# Side-chain changes in a minibinder against a 2Fe-2S ferredoxin-type domain

The target is a 2Fe-2S ferredoxin-type domain-containing protein from Pseudomonadota. Its binding site combines loops rich in glycine and cysteine with a helical stretch bearing acidic side chains.

Target sequence: MATVLFVEASGAEHRIDVPTGENLMRAALNEGLDGMVGECGGGLACATCHCYVEEDWADRLPAPAQTELDMLECTASERRPSSRLGCQIIASDALDGLVVHLPAAQY

Starting 90-residue binder: SRRRFLEIIKRQLERLAKLPEDKRVRILKIMIENLFSGPFFDRDDPEFAEEVIELFLDFIKDYEFDEEEIEEIFKNEEFMEAFLKVIRSR

All structures and binding effects described here are computed, and none is measured.

The starting binder's first helix runs past target Glu39, Cys46, Cys74 and Tyr107. Its second helix meets target Ala45 and Met71 and forms salt bridges with Asp70 and Glu73. Each design applies swaps to the best binder so far, called the parent, and is compared with it.

## 1. F5M/E7L

F5M/E7L leaves predicted affinity essentially unchanged, and the parent stays. Binder Met5 keeps the phenylalanine's contact with target Glu39 but loses Cys40, while Leu7 packs against target Tyr107, which the glutamate only grazed. Nearby, the binder gains contacts with target Cys46 and loses some with Cys74, so the changes may cancel.

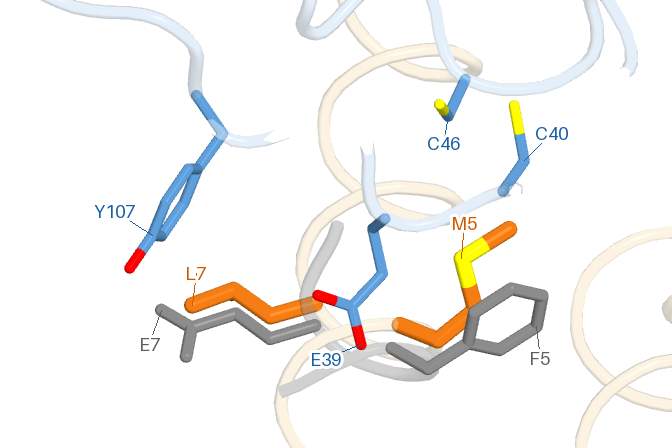
F5M/E7L beside target Glu39, Cys40, Cys46 and Tyr107, with old side chains gray, new ones orange and target residues blue. Throughout, dashed lines are the polar contacts of just the one model drawn; the description keeps to bonds found in a majority of the models.

## 2. L16K/L19N/K23S

L16K/L19N/K23S underperforms in silico and is discarded. In the parent, binder Leu16 rests on target Cys74, Leu19 lies at the edge of the site, and Lys23 pairs with target Glu73. The variant cannot be placed reliably, but losing both nonpolar cover and a salt bridge is a plausible cause.

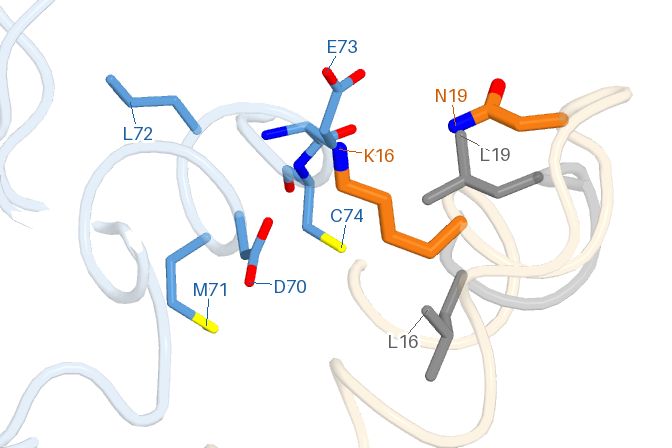
L16K/L19N laid onto the parent's pose, near target Glu73 and Cys74.

## 3. F5M/M31R/F40E

F5M/M31R/F40E is predicted to bind more weakly and is not kept. Its docking is uncertain. Arginine replaces binder Met31, which packed against target Met71, and glutamate replaces Phe40 beside target Glu39, where like charges could repel. Either may matter more than F5M, which appeared in design 1 without a net penalty.

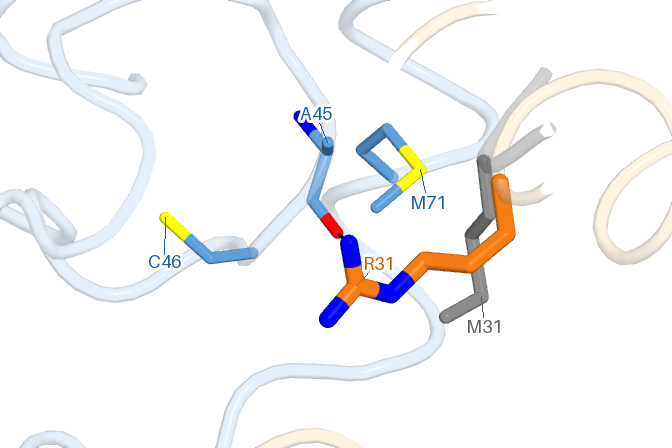
M31R with target Ala45, Cys46 and Met71.

## 4. R15I/F40L

With R15I/F40L, predicted affinity holds about level, so the parent remains. Binder Arg15 hydrogen-bonded to the backbone of target Cys74 and touched Thr75 and Ala76; isoleucine simply packs against Cys74. Binder Leu40 retains target Cys40 but no longer reaches Glu39. New nonpolar contact may offset these losses.

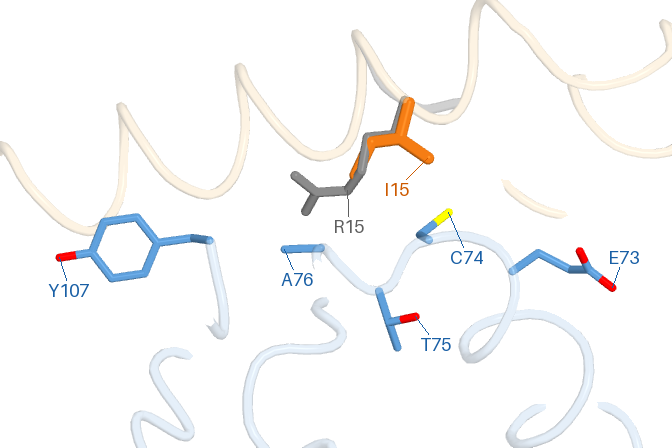
R15I beside target Cys74, Thr75 and Ala76.

## 5. L16F/I30Y

L16F/I30Y is expected to reduce affinity and is dropped. Binder Leu16 sat against target Cys74, and Ile30 against target Thr67, Asp70 and Met71. Aromatic rings may be too bulky at one or both positions, although no dependable model of the complex emerges to show this.

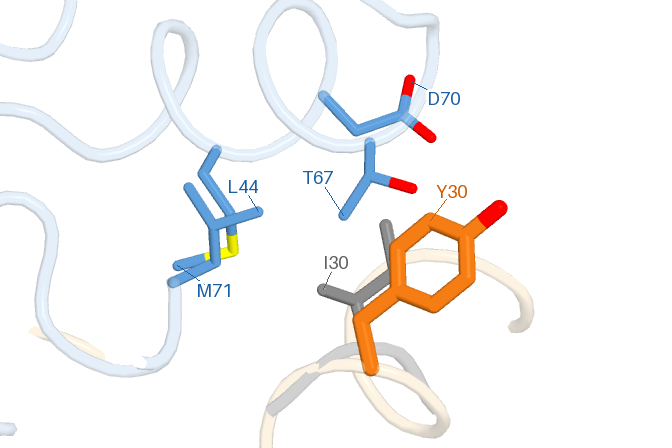
I30Y with target Leu44, Thr67, Asp70 and Met71.

## 6. F5M/L16I/N34G

F5M/L16I/N34G outperforms the parent in silico and replaces it. Binder Met5 adds target Cys46 to the Glu39 and Cys40 contacts of phenylalanine, and Ile16 stays on target Cys74. Gly34 gives up the asparagine's packing and its hydrogen bond to the backbone of target Gly43, while binder Ile30 now reaches target Leu44. Removing a side chain may let the second helix settle against this loop, but no swap can be credited alone.

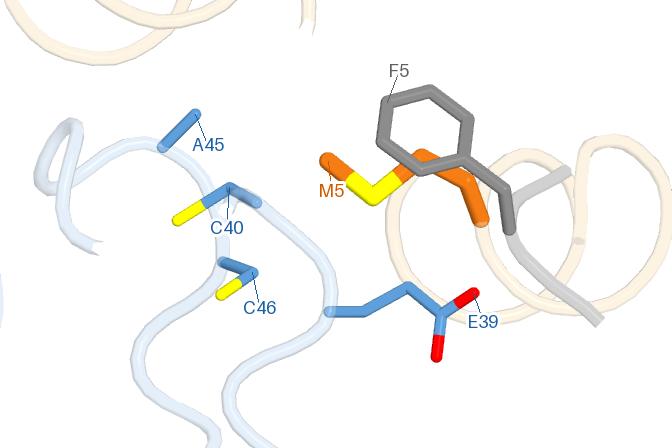
F5M beside target Glu39, Cys40, Ala45 and Cys46.

## 7. Q12N

Q12N increases predicted affinity and is carried forward. Binder Gln12, in the first helix, hydrogen-bonded to the backbone of target Cys46. Asparagine bonds to the backbones of both Ala45 and Cys46 and still touches Cys74, while binder Leu19 and Ile27 gain contact with target Glu73. The gain belongs to this swap alone, probably because the shorter amide fits the loop's backbone better.

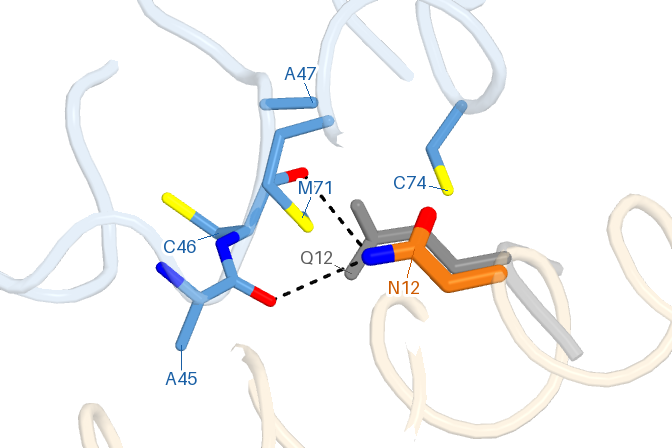
Q12N among target Ala45, Cys46 and Cys74.

## 8. R4Y/R26N/I30L

R4Y/R26N/I30L is predicted to bind much more weakly, and the parent is retained. Binder Tyr4 and Asn26 cannot replace the salt bridges that the arginines made with target Glu39 and Asp70, respectively. Leu30 keeps target Thr67 and Met71 but loses Leu44 and Asp70. Poorer charge pairing and looser packing probably both contribute.

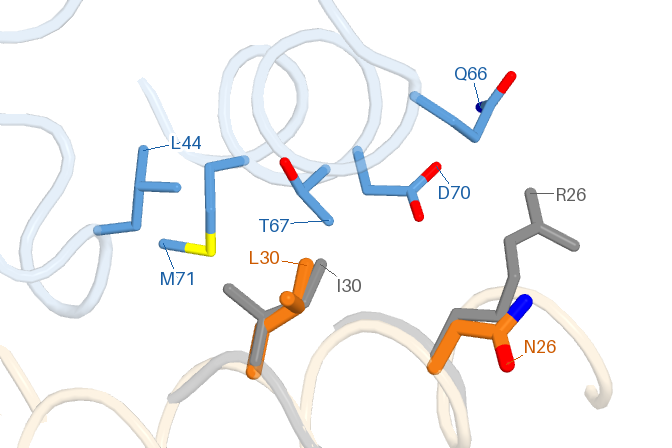
I30L/R26N near target Leu44, Thr67, Asp70 and Met71.

## 9. M31K/F40E/A49Q

Predicted affinity decreases sharply with M31K/F40E/A49Q, which is set aside. Binder Lys31 trades packing on target Met71 for a hydrogen bond to the Ala45 backbone. Glu40 still touches target Cys40 and adds Gly41, but brings negative charge near target Glu39, a possible liability. Binder position 49 makes no lasting target contact with either side chain.

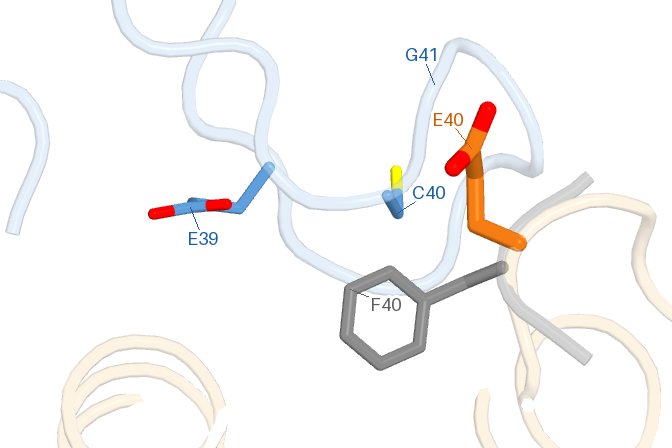
F40E beside target Glu39, Cys40 and Gly41.

## 10. I8M/I30V/G34N

I8M/I30V/G34N underperforms by a wide margin in silico and goes no further. Binder Met8 loses the isoleucine's contacts with target Thr48 and Tyr107, and the smaller Val30 loses target Leu44 and Thr67. The restored Asn34 hydrogen-bonds to the backbone of target Leu44, apparently too little to compensate.

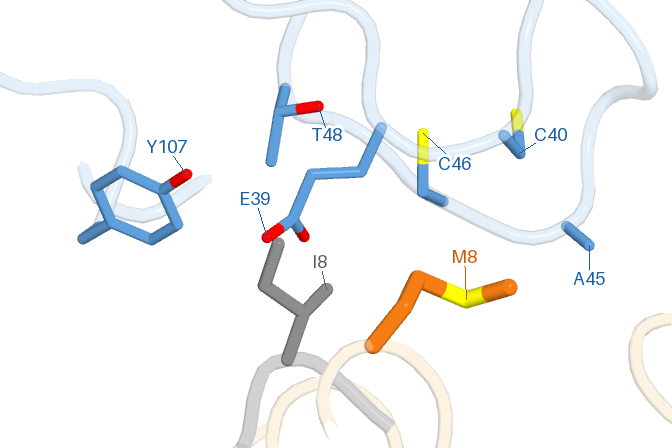
I8M with target Glu39, Cys46, Thr48 and Tyr107.

## 11. M31K/D66S

M31K/D66S is expected to reduce affinity greatly, so the parent stands. Binder Lys31 again bonds to the backbone of target Ala45 and leaves Met71, and binder Ile8, Asn12 and Ile30 each lose some packing. Binder position 66 is off the interface before and after. Lysine may be disturbing the fit here, though an indirect effect of D66S cannot be excluded.

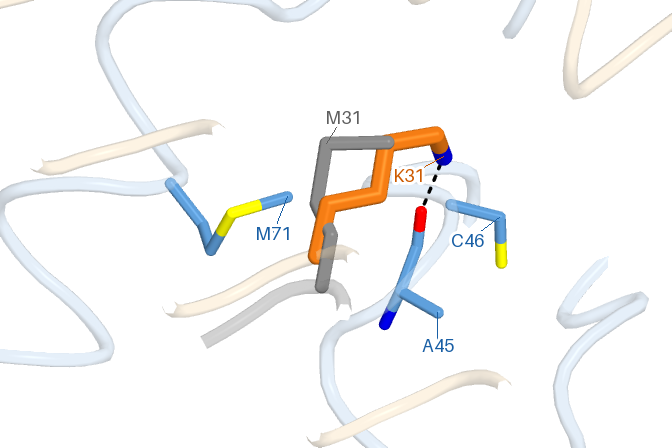
M31K near target Ala45, Cys46 and Met71.

## 12. S1R/R15E/I27Q

S1R/R15E/I27Q lowers predicted affinity steeply and is abandoned. Its position on the target is unresolved. In the parent, binder Ser1 hydrogen-bonds through its backbone to target Glu39, Arg15 bonds to the target Cys74 backbone, and Ile27 lies against target Asp70 and Glu73. Since isoleucine was tolerated at position 15, any harm there may come from adding negative charge near an acidic surface.

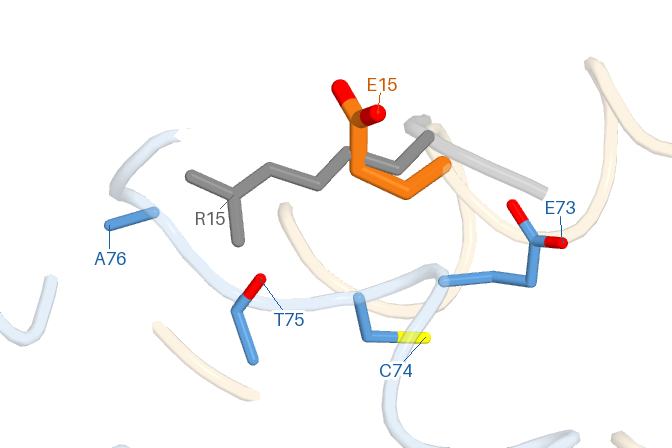
R15E laid onto the parent's pose, beside target Glu73, Cys74, Thr75 and Ala76.

## 13. R11K

R11K performs much like the parent in silico and is not adopted. Binder Arg11 packs against target Tyr107, whereas lysine hardly reaches it. That contact therefore seems to contribute little.

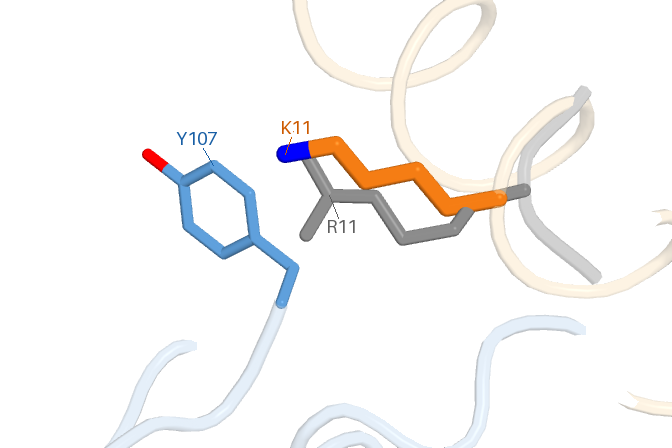
R11K beside target Tyr107.

## 14. I8K/L19R/L35F

I8K/L19R/L35F is predicted to bind far more weakly and is discarded. Binder Ile8 nestled among target Glu39, Cys46, Thr48 and Tyr107, while Leu19 touched target Glu73 and Leu35 touched target Ala45. Burying a charge at position 8 or crowding Ala45 could be costly, but the binding geometry is too uncertain to tell.

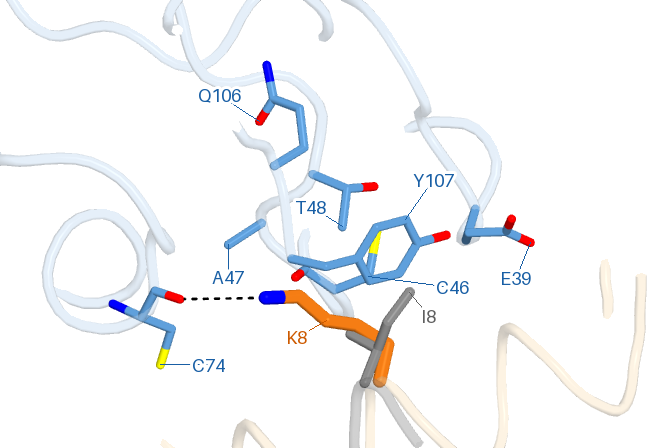
I8K among target Glu39, Cys46, Thr48 and Tyr107.

## 15. R26N/I27V/M31G

R26N/I27V/M31G falls far below the parent in silico and is not retained. The swaps remove the binder's salt bridge to target Asp70 and shrink the side chains facing target Glu73 and Met71. No trustworthy complex is obtained. Glycine in mid-helix may also destabilize the binder.

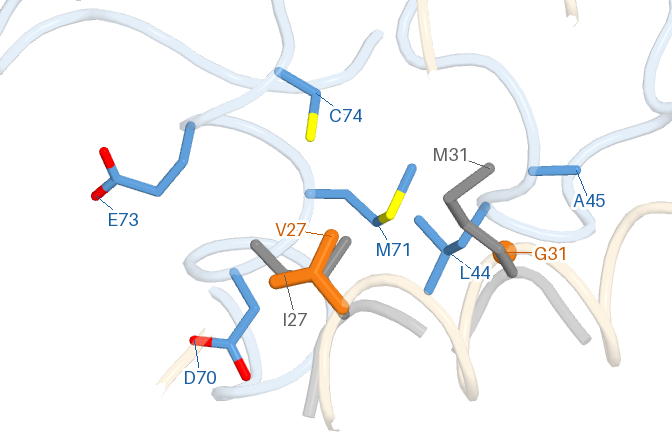
I27V/M31G facing target Asp70, Met71, Glu73 and Cys74.

## 16. D22E/R24I/M31K

D22E/R24I/M31K is expected to enhance affinity and becomes the parent. Unlike in designs 9 and 11, binder Lys31 keeps the packing on target Met71 while bonding to the Ala45 backbone. Binder Asn12 also gains a hydrogen bond to the backbone of target Cys74. Binder positions 22 and 24 have no steady target contact before or after, but may adjust the second helix so that lysine can fill both roles.

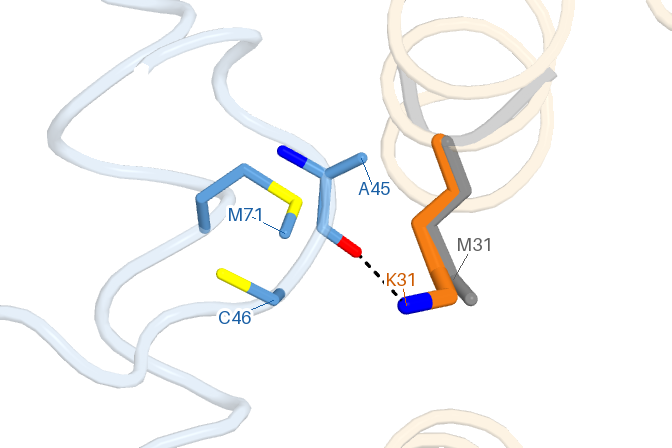
M31K with target Ala45, Cys46 and Met71.

## 17. I32V/E54D

I32V/E54D is predicted to bind more tightly, and both swaps are kept. Neither binder position, in the second and third helices respectively, makes sustained contact with the target before or after. The only interface change is that binder Ile30 leaves target Asp70, so the contacts do not explain the gain.

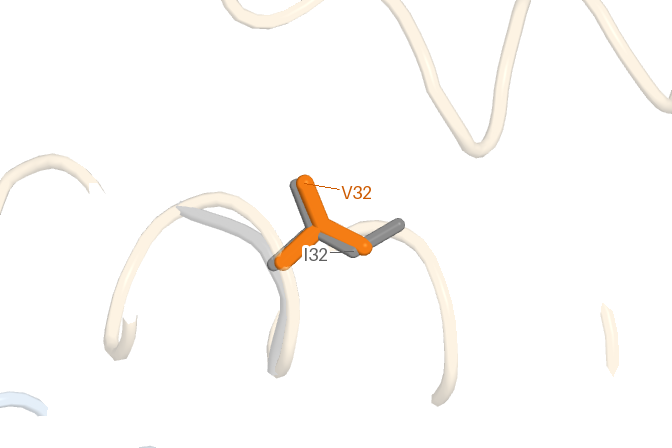
I32V, with no target residue close enough to be drawn.

## 18. S1K/K23N/I30L

S1K/K23N/I30L brings a large decrease in predicted affinity, leaving the parent in place. Asparagine cannot keep binder Lys23's salt bridge with target Glu73, and leucine reshapes the side chain lying against target Leu44, Thr67 and Met71. The backbone bond from binder position 1 to target Glu39 need not depend on serine. Without a credible docked model, the causes remain tentative.

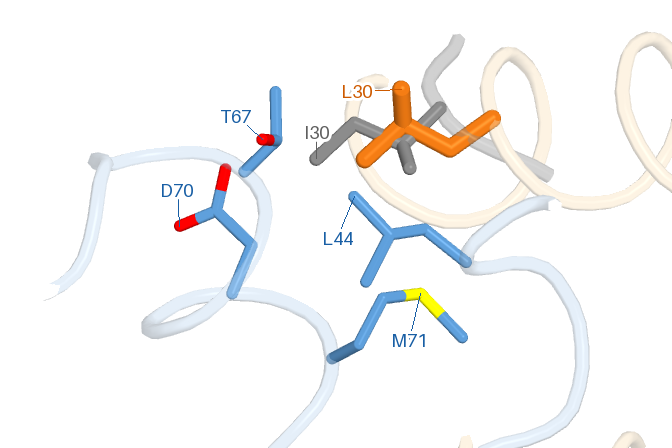
I30L near target Leu44, Thr67, Asp70 and Met71.

## The resulting binder

Design 17 is the best overall, carrying F5M/Q12N/L16I/D22E/R24I/M31K/I32V/N34G/E54D. It is predicted to bind far more tightly than the starting binder, and its interface is modelled with confidence.

Final sequence: SRRRMLEIIKRNLERIAKLPEEKIVRILKIKVEGLFSGPFFDRDDPEFAEEVIDLFLDFIKDYEFDEEEIEEIFKNEEFMEAFLKVIRSR

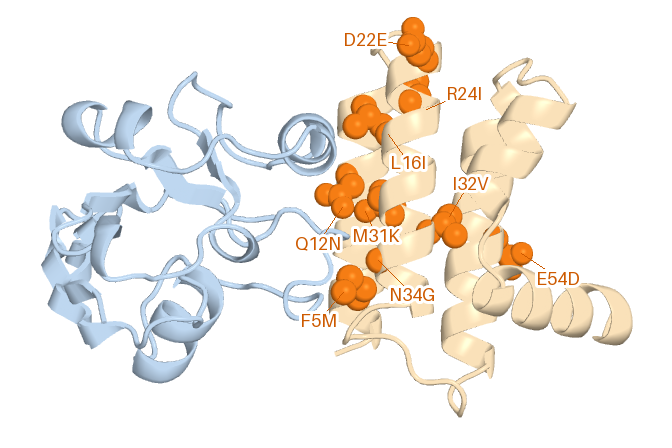
The whole final complex, with the target pale blue, the binder pale orange and side chains that differ from the start as orange spheres.

## What the target asks of a binder

The predictions favor a short amide at binder position 12, where asparagine finally bonds to the backbones of target Cys46 and Cys74. This is the only gain traced to a single swap. Around it, they favor aliphatic packing: binder Ile8 among target Glu39, Cys46, Thr48 and Tyr107, and binder Ile30 against target Leu44, Thr67 and Met71. Every design replacing either isoleucine underperforms in silico, though always with other swaps present. Binder Met5, Ile16, Ile27, Leu35 and Phe40 extend this nonpolar face, and Gly34 may leave room for the target loop.

Positive charges at binder positions 4, 23 and 26 complement target Glu39, Glu73 and Asp70, respectively. Lysine at binder position 31 appears useful only when it keeps contact with target Met71 while bonding to Ala45. Binder positions 11 and 15 are more permissive.

With the caution that these swaps come in combination, the predictions argue against removing the salt bridges, placing acids at binder positions 15 or 40, putting a charge at position 8, or forcing aromatic rings into positions 16, 30 or 35.